User: The target is large ribosomal subunit protein uL10 from the Parcubacteria group: MAITKAKKGEILAKLDEGLKKAETIVFVNFHGLQVGEATAFRKKLRESGVSYYVAKKTLVKRALESLGIKGTQPSFEGELGLAWSGDPIASAKGVYEFAKLYKEKIALLGGVYQGLYMSKEEINDLAAIPSREILLGQFVGMLNESIAKVVRVVDMKAKQMA

The starting binder is a nanobody: QVQLQESGGGLVQAGGSLRLSCAASGSISSSNIVGWYRQAPGKQREFVAISFRGSTSYAGSVKGRFTISRDNAKNTVYLQMNSLEPEDTAVYYCNVRIDRQNYWGQGTQVTVSA

Predicted complex (target, then binder):
Amino acid sequence: MAITKAKKGEILAKLDEGLKKAETIVFVNFHGLQVGEATAFRKKLRESGVSYYVAKKTLVKRALESLGIKGTQPSFEGELGLAWSGDPIASAKGVYEFAKLYKEKIALLGGVYQGLYMSKEEINDLAAIPSREILLGQFVGMLNESIAKVVRVVDMKAKQMA
Amino acid sequence: QVQLQESGGGLVQAGGSLRLSCAASGSISSSNIVGWYRQAPGKQREFVAISFRGSTSYAGSVKGRFTISRDNAKNTVYLQMNSLEPEDTAVYYCNVRIDRQNYWGQGTQVTVSA
């Protein structure tokens, strides 16, 4: 009991320190990840500056209680991981990209954004902030902008000639 | 469908300030993510600032110099840009996420000269 209690306290203190500095925390549900997949997930998150920790629901709830987070804590289902970062979107985006790769094995359950609990829908919205997909959509927008740019150049030349 | 119109861009000397505005044709609420992005010539569009659930977040390169704000009653998003540097030169885009869809303005040019 003493070693378990003391070790729990040490883990909670380390989580509190990390989570307190986090701008965004993501609650990750995972199921049936193979060892290689879990290793790849952890590695990619680490490379993106995202911390990741798997813990029992009771330990997570205790760590979160000390943070004074406002709003309604989401329901924790299945196996639970915490992903967090000091960057406003990196943790949510990193998990979301892996959730797309490993369909039905990884899901975002919700999160915390600057001290406010976020629903599953809200954290997914944050995670879906434009990235590679917007680049393809931006190609069409860049073409339209190029046309507008040509018009502006022609207008500027006409003005100078006047 | 929501239309966005940016304004307030222009030419400014290094160290100067500009305030960008983005007027939305539809209602926005605090639960809608609003933001500013920018794209320099030959670069990918990059994150500048977001406002979400009453909180704000910034890219590291602009933190402390730029301030996003919003007036939901006027359906308008602002970006106050102070201490401008030549590296801030870009087309600035307003973005609003409503019903899991992203809406973009046509952009406003900001040019910072040495």
């Amino acid at each position: 009991m003493a070693i378990t209690k003391a070790k729990k306290g040490e883990i909670l203190a380390k989580l509190d320190e990390g989570l307190k500095k986090a701008e965004t925390i993501v609650f990750v549900n995972f199921h049936g990840l193979q060892v290689g997949e879990a290793t790849a997930f952890r590695k990619k998150l680490r490379e993106s500056g995202v911390s990741y920790y798997v813990a029992k629901k009771t330990l997570v709830k205790r760590a979160l209680e000390s943070l004074g987070i406002k709003g309604t804590q989401p329901s924790f289902e299945g196996e639970l991981g915490l992903a967090w970062s000091g960057d406003p979107i990196a943790s949510a985006k990193g998990v979301y990209e892996f959730a797309k790769l490993y369909k039905e094995k990884i899901a975002l359950l919700g999160g915390v954004y600057q001290g406010l609990y976020m629903s599953k829908e809200e954290i997914n919205d944050l995670a879906a902030i434009p990235s590679r997909e917007i680049l393809l959509g931006q190609f069409v927008g860049m073409l339209n902008e190029s046309i507008a740019k040509v018009v502006r150049v022609v207008d500027m030349k006409a003005k100078q000639m006047a | 469908q929501v239309q966005l119109q940016e304004s307030g861009g222009g030419l400014v000397q290094a160290g100067g300030s500009l305030r960008l505005s983005c007027a939305a044709s539809g209602s926005i609420s605090s639960s809608n993510i609003v933001g500013w992005y920018r794209q320099a010539p030959g670069k990918q569009r990059e994150f500048v600032a977001i406002s979400f659930r009453g909180s704000t977040s910034y890219a590291g390169s602009v933190k402390g110099r730029f301030t996003i704000s919003r007036d939901n009653a006027k359906n308008t998003v602002y970006l106050q840009m102070n201490s401008l540097e030549p590296e801030d030169t870009a087309v600035y885009y307003c973005n609003v996420r409503i019903d899991r869809q992203n809406y973009w303005g046509q952009g406003t040019q900001v040019t910072v000269s040495a």

Where do they meet?

Expert: Numbering each chain sequentially, the binder's CDR2 covers target Y113, Q114, M118 and E122 and reaches E23 and P88. CDR1 and CDR3 meet the target helix at D125, while CDR3 and the framework touch the following loop. All structures and binding effects are model predictions, so experiments could disagree.

User: What does S29T do in CDR1?

Expert: It is predicted to boost binding and becomes the parent, the design that new candidates build on. Neither serine nor threonine touches the target steadily, so contacts don't explain the gain.

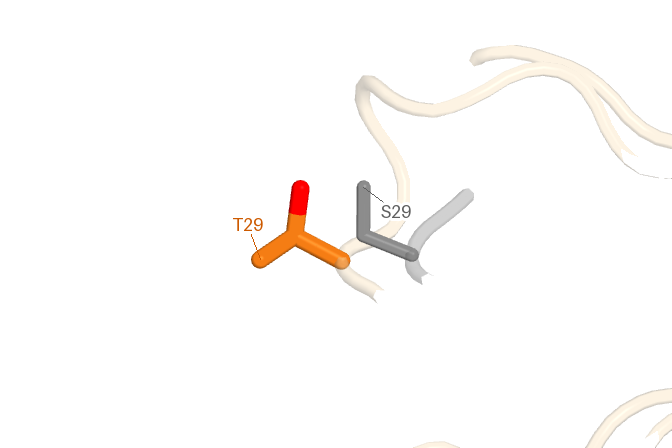
S29T, with the old side chain gray and the new orange; target residues, blue in close-ups, are too distant to appear. Throughout, dashed lines are the polar contacts of just the one model drawn; the text follows the consensus of the predictions, so the two can differ.

User: And T56W in CDR2?

Expert: This replacement is predicted to diminish binding, so the parent stays. The backbone hydrogen bond to target Q114 survives, as it needs no particular side chain. Binder N95 loses contact with target P130, suggesting that the bulky ring shifts the fit.

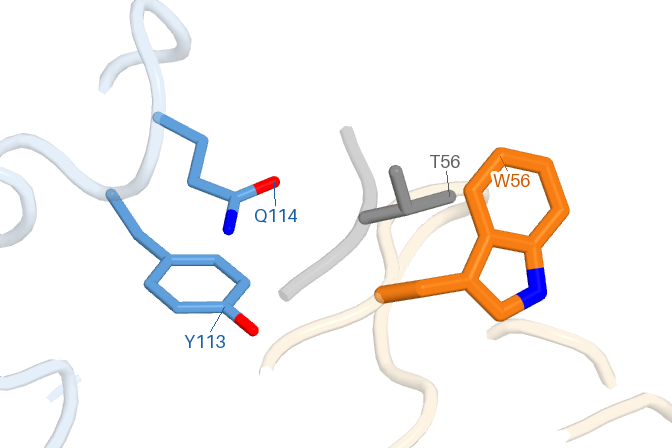
T56W beside target Y113 and Q114.

User: What about F52L in CDR2?

Expert: It is predicted to diminish binding and is dropped. Phenylalanine lies against target Y113, M118, E122 and L126, whereas the smaller leucine reaches only Y113 and M118. Binder N95 also leaves target P130. Reduced packing may be the cost in this parent.

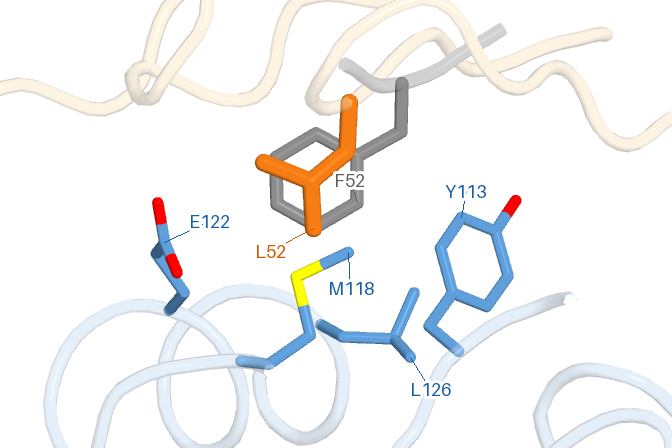
F52L with target Y113, M118, E122 and L126.

User: How does R97W fare in CDR3?

Expert: It is predicted to diminish binding sharply. Arginine forms a salt bridge with target D125, hydrogen-bonds to its backbone and touches A128. Neutral tryptophan cannot pair with that charge, which may be why the candidate has no reliable placement.

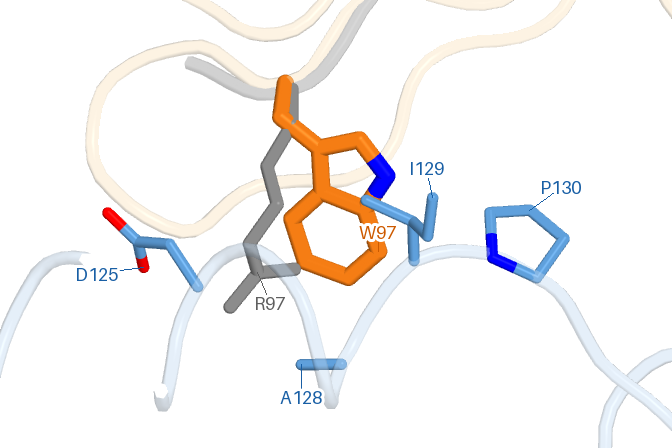
R97W overlaid on the parent's pose, near target D125, A128, I129 and P130.

User: And R100S, in the same loop?

Expert: This is predicted to diminish binding greatly, leaving the bound position uncertain. Arginine only grazes target D125, so direct contact explains little, though its positive charge may suit the acidic helix.

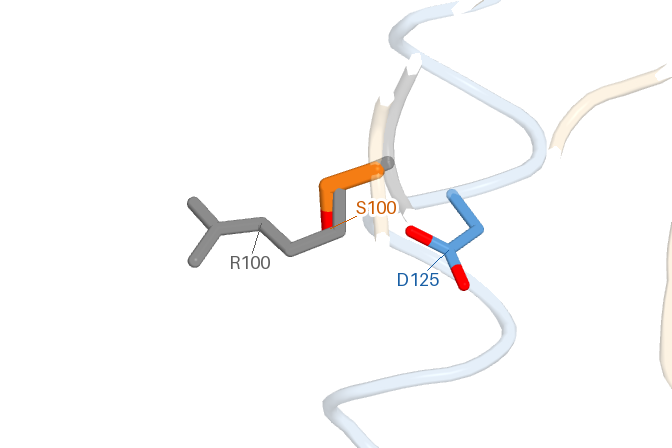
R100S near target D125.

User: What happens with I50H/T56V/Y58F/R97K?

Expert: Together they are predicted to diminish binding severely, and no convincing complex emerges. In the parent, I50 skims target Y113, L126 and I129, T56 makes a backbone bond to Q114, and Y58 has no steady partner. Histidine may be too polar for that patch, and lysine may not reproduce arginine's hold on target D125, but neither effect is isolated.

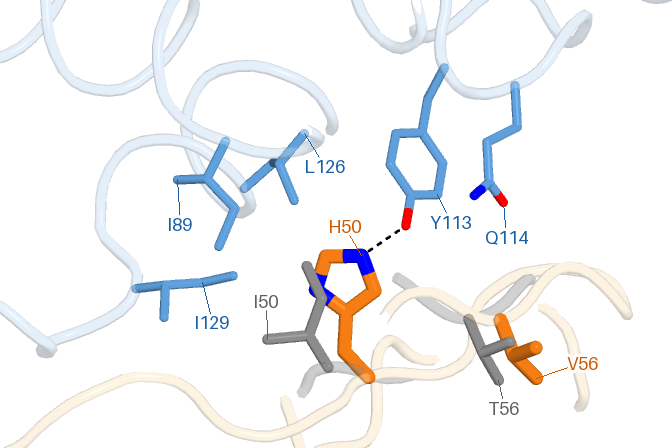
I50H/T56V with target I89, Y113, Q114, L126 and I129.

User: And I33L/F52Y/S57I/R100D?

Expert: This candidate is predicted to diminish binding greatly and cannot be placed with confidence. Isoleucine lacks the hydroxyl of binder S57, which hydrogen-bonds to target E23, Y113 and Q114, while R100D puts negative charge near target D125. Either could hurt, as could reshaping binder I33 and F52, which both touch target L126.

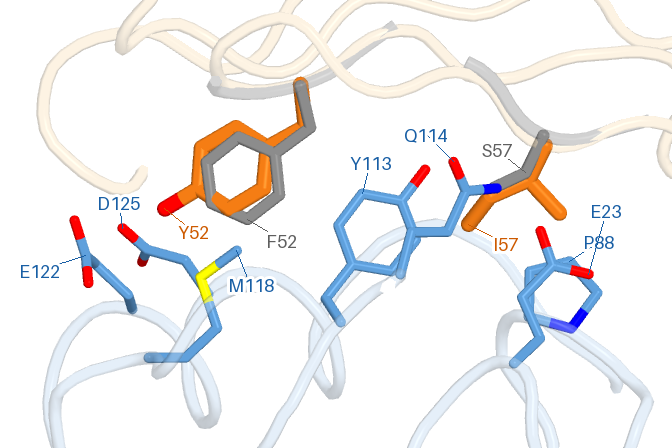
S57I/F52Y overlaid on the parent's pose, with target E23, Y113, Q114, M118 and E122.

User: What about S57F/Y58W?

Expert: The pair is predicted to diminish binding sharply, with no dependable bound arrangement. Phenylalanine probably crowds the polar site that serine occupies beside target P88 and Y113, although the larger ring at binder position 58 may contribute.

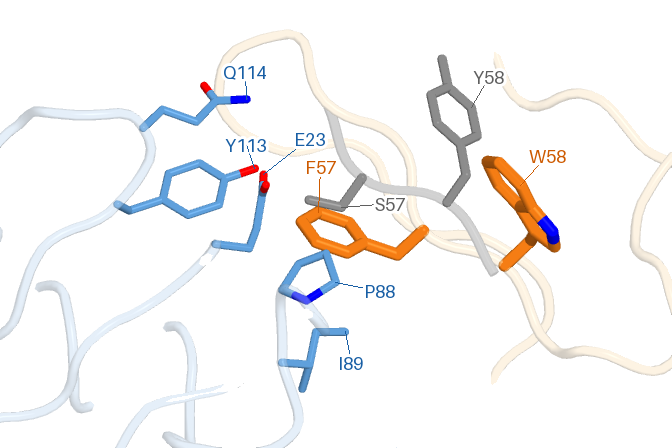
S57F/Y58W beside target E23, P88, I89, Y113 and Q114.

User: How does R53K/S55K fare in CDR2?

Expert: It is predicted to boost binding, making S29T/R53K/S55K the parent. Binder K53 keeps the salt bridge to target E122 and extends its packing from M118 to L116 and E122. K55 touches target Y113 as well as Q114, although binder S57 stops packing against Y113. Lysine's flexible carbon chain and charged tip plausibly suit this hydrophobic patch with an acidic edge.

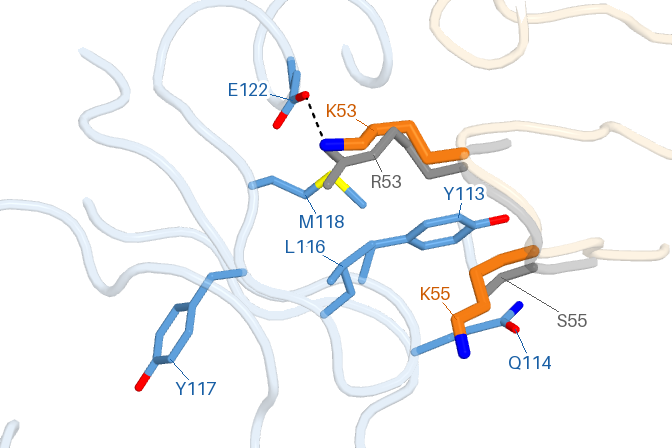
R53K/S55K with target Y113, Q114, L116, Y117, M118 and E122.

User: And I33K/K53F/K55I/N102Y?

Expert: These are predicted to diminish binding severely, leaving no trustworthy placement. K53F removes the salt bridge to target E122, and I33K puts a charge where isoleucine met hydrophobic target L126 and I129. Both are plausible causes, but the binder residues facing target Q114 and P130 change too.

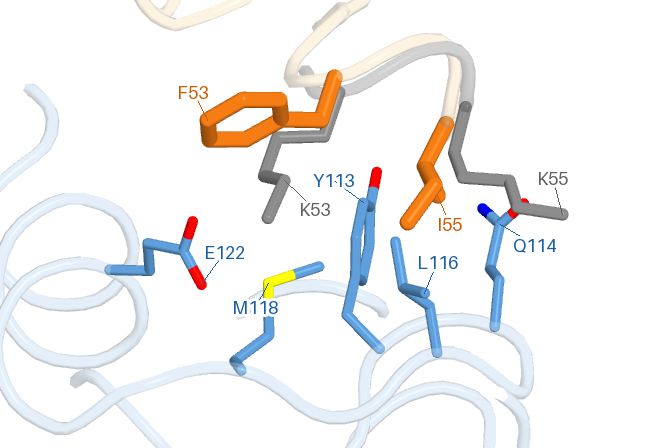
K53F/K55I overlaid on the parent's pose, with target Y113, Q114, L116, M118 and E122.

User: What does K55V do?

Expert: It is predicted to diminish binding, so the parent keeps lysine. The shorter valine holds target Y113 but loses Q114, and binder R97 stops packing against target D125. Those losses may account for the decline.

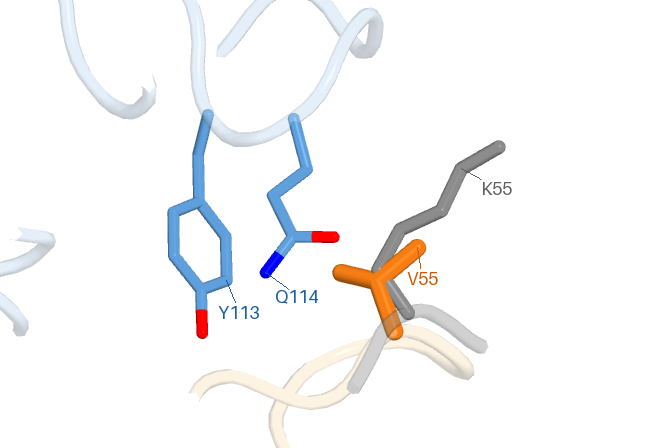
K55V beside target Y113 and Q114.

User: And F52D/T56I/S57N/N95H?

Expert: This set is predicted to diminish binding greatly, and its docking is uncertain. Aspartate replaces a ring resting on target Y113 and M118 and may repel E122. Asparagine could disturb the hydrogen bonds of binder S57. Their effects cannot be separated from those of T56I and N95H.

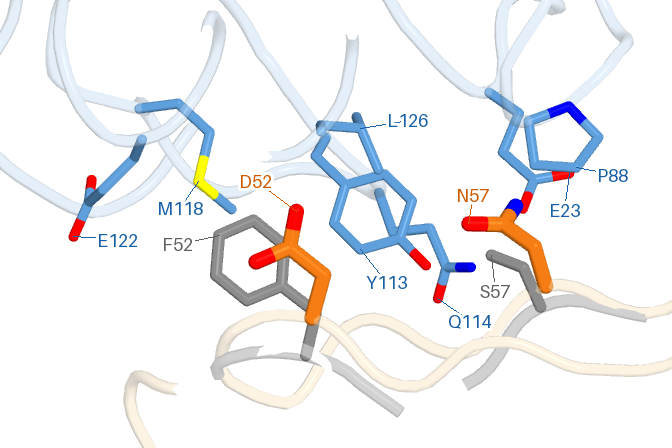
S57N/F52D overlaid on the parent's pose, with target E23, Y113, Q114, M118 and E122.

User: What about I50T/K53R?

Expert: The combination is predicted to diminish binding sharply. Threonine gives up isoleucine's contact with target I129 and merely brushes Y113. Arginine keeps the salt bridge to target E122 but loses L116, and binder S57 loses its bond to target E23. Preserving charge seems insufficient when the surrounding fit loosens.

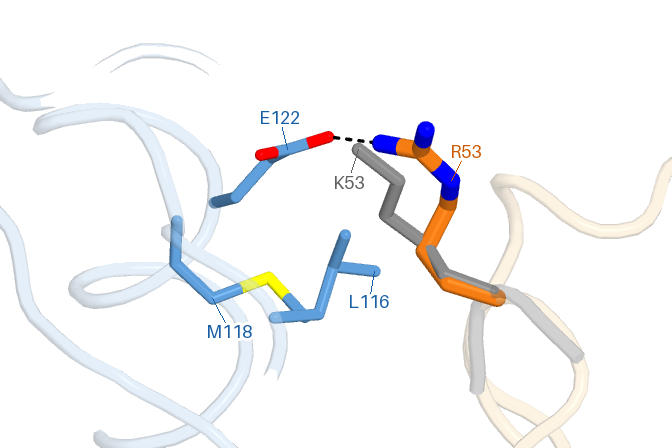
K53R with target L116, M118 and E122.

User: How does I33L/F52Y/K55L/Y58D fare?

Expert: It is predicted to diminish binding severely, with no credible bound position. Binder I33 and F52 normally fit against the target helix around L126, where altered branching or an added hydroxyl might clash. K55L and Y58D, near target Q114 and P88, may share the blame.

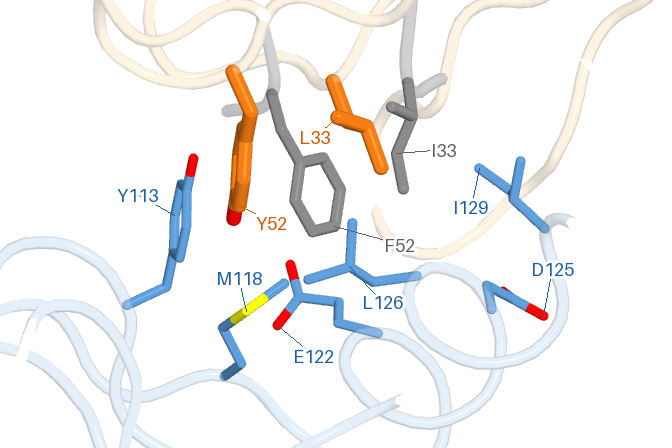
F52Y/I33L with target Y113, M118, E122, D125, L126 and I129.

User: And F52L/K55V/T56W/Y58D?

Expert: This candidate is predicted to boost binding and becomes the parent. Binder L52 touches target Y113, M118 and E122 but not L126, and V55 retains both Y113 and Q114. W56 keeps the backbone bond to target Q114, while D58, like tyrosine, only grazes P88. Binder K53 gains a hydrogen bond to the backbone of target Y117, and S57 adds packing and a backbone hydrogen bond with target Y113.

F52L, K55V and T56W are each unfavorable alone in the parents tested, so CDR2 may settle differently when they combine. Y58D is never tested alone and cannot take the credit.

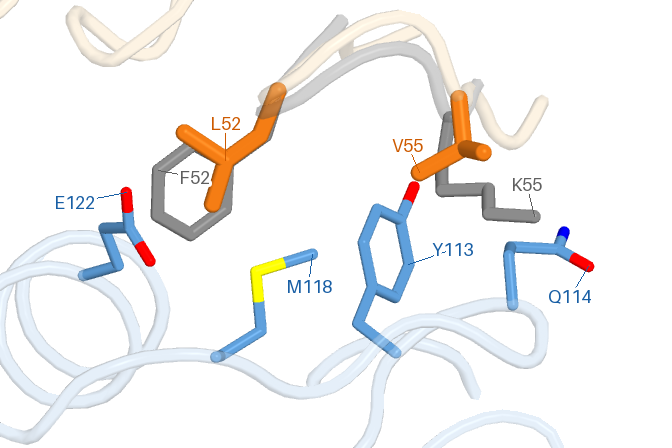
F52L/K55V, with the old binder overlaid on the new pose, beside target Y113, Q114, M118 and E122.

User: Which design is best overall?

Expert: S29T/F52L/R53K/S55V/T56W/Y58D, which is predicted to boost binding greatly over the start: QVQLQESGGGLVQAGGSLRLSCAASGSITSSNIVGWYRQAPGKQREFVAISLKGVWSDAGSVKGRFTISRDNAKNTVYLQMNSLEPEDTAVYYCNVRIDRQNYWGQGTQVTVSA

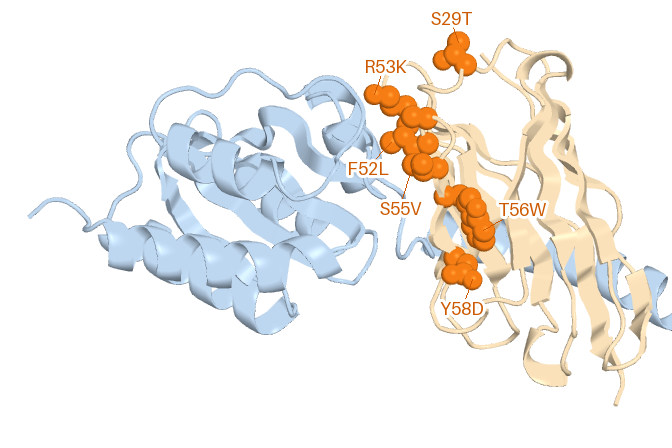
The final complex, with the target pale blue, the binder pale orange and changed side chains as orange spheres.

User: What does this target want from a binder?

Expert: The predictions favor a CDR2 fitted closely against target Y113, Q114 and M118. That means a hydrophobic side chain at binder position 52, lysine at 53 to pair with target E122, a residue at 55 reaching both Y113 and Q114, a backbone bond at 56, and small, hydrogen-bonding serine at 57.

They also favor keeping binder I33 and I50 against target I129, R97 and R100 near acidic D125, F47 on P88, and Y37, N102 and W104 around P130. They argue against removing those positive charges, and candidates that enlarge S57 or put polar residues at 33, 50 or 52 fare poorly, though always alongside other replacements. CDR2 replacements are best judged together, since their separate effects can mislead.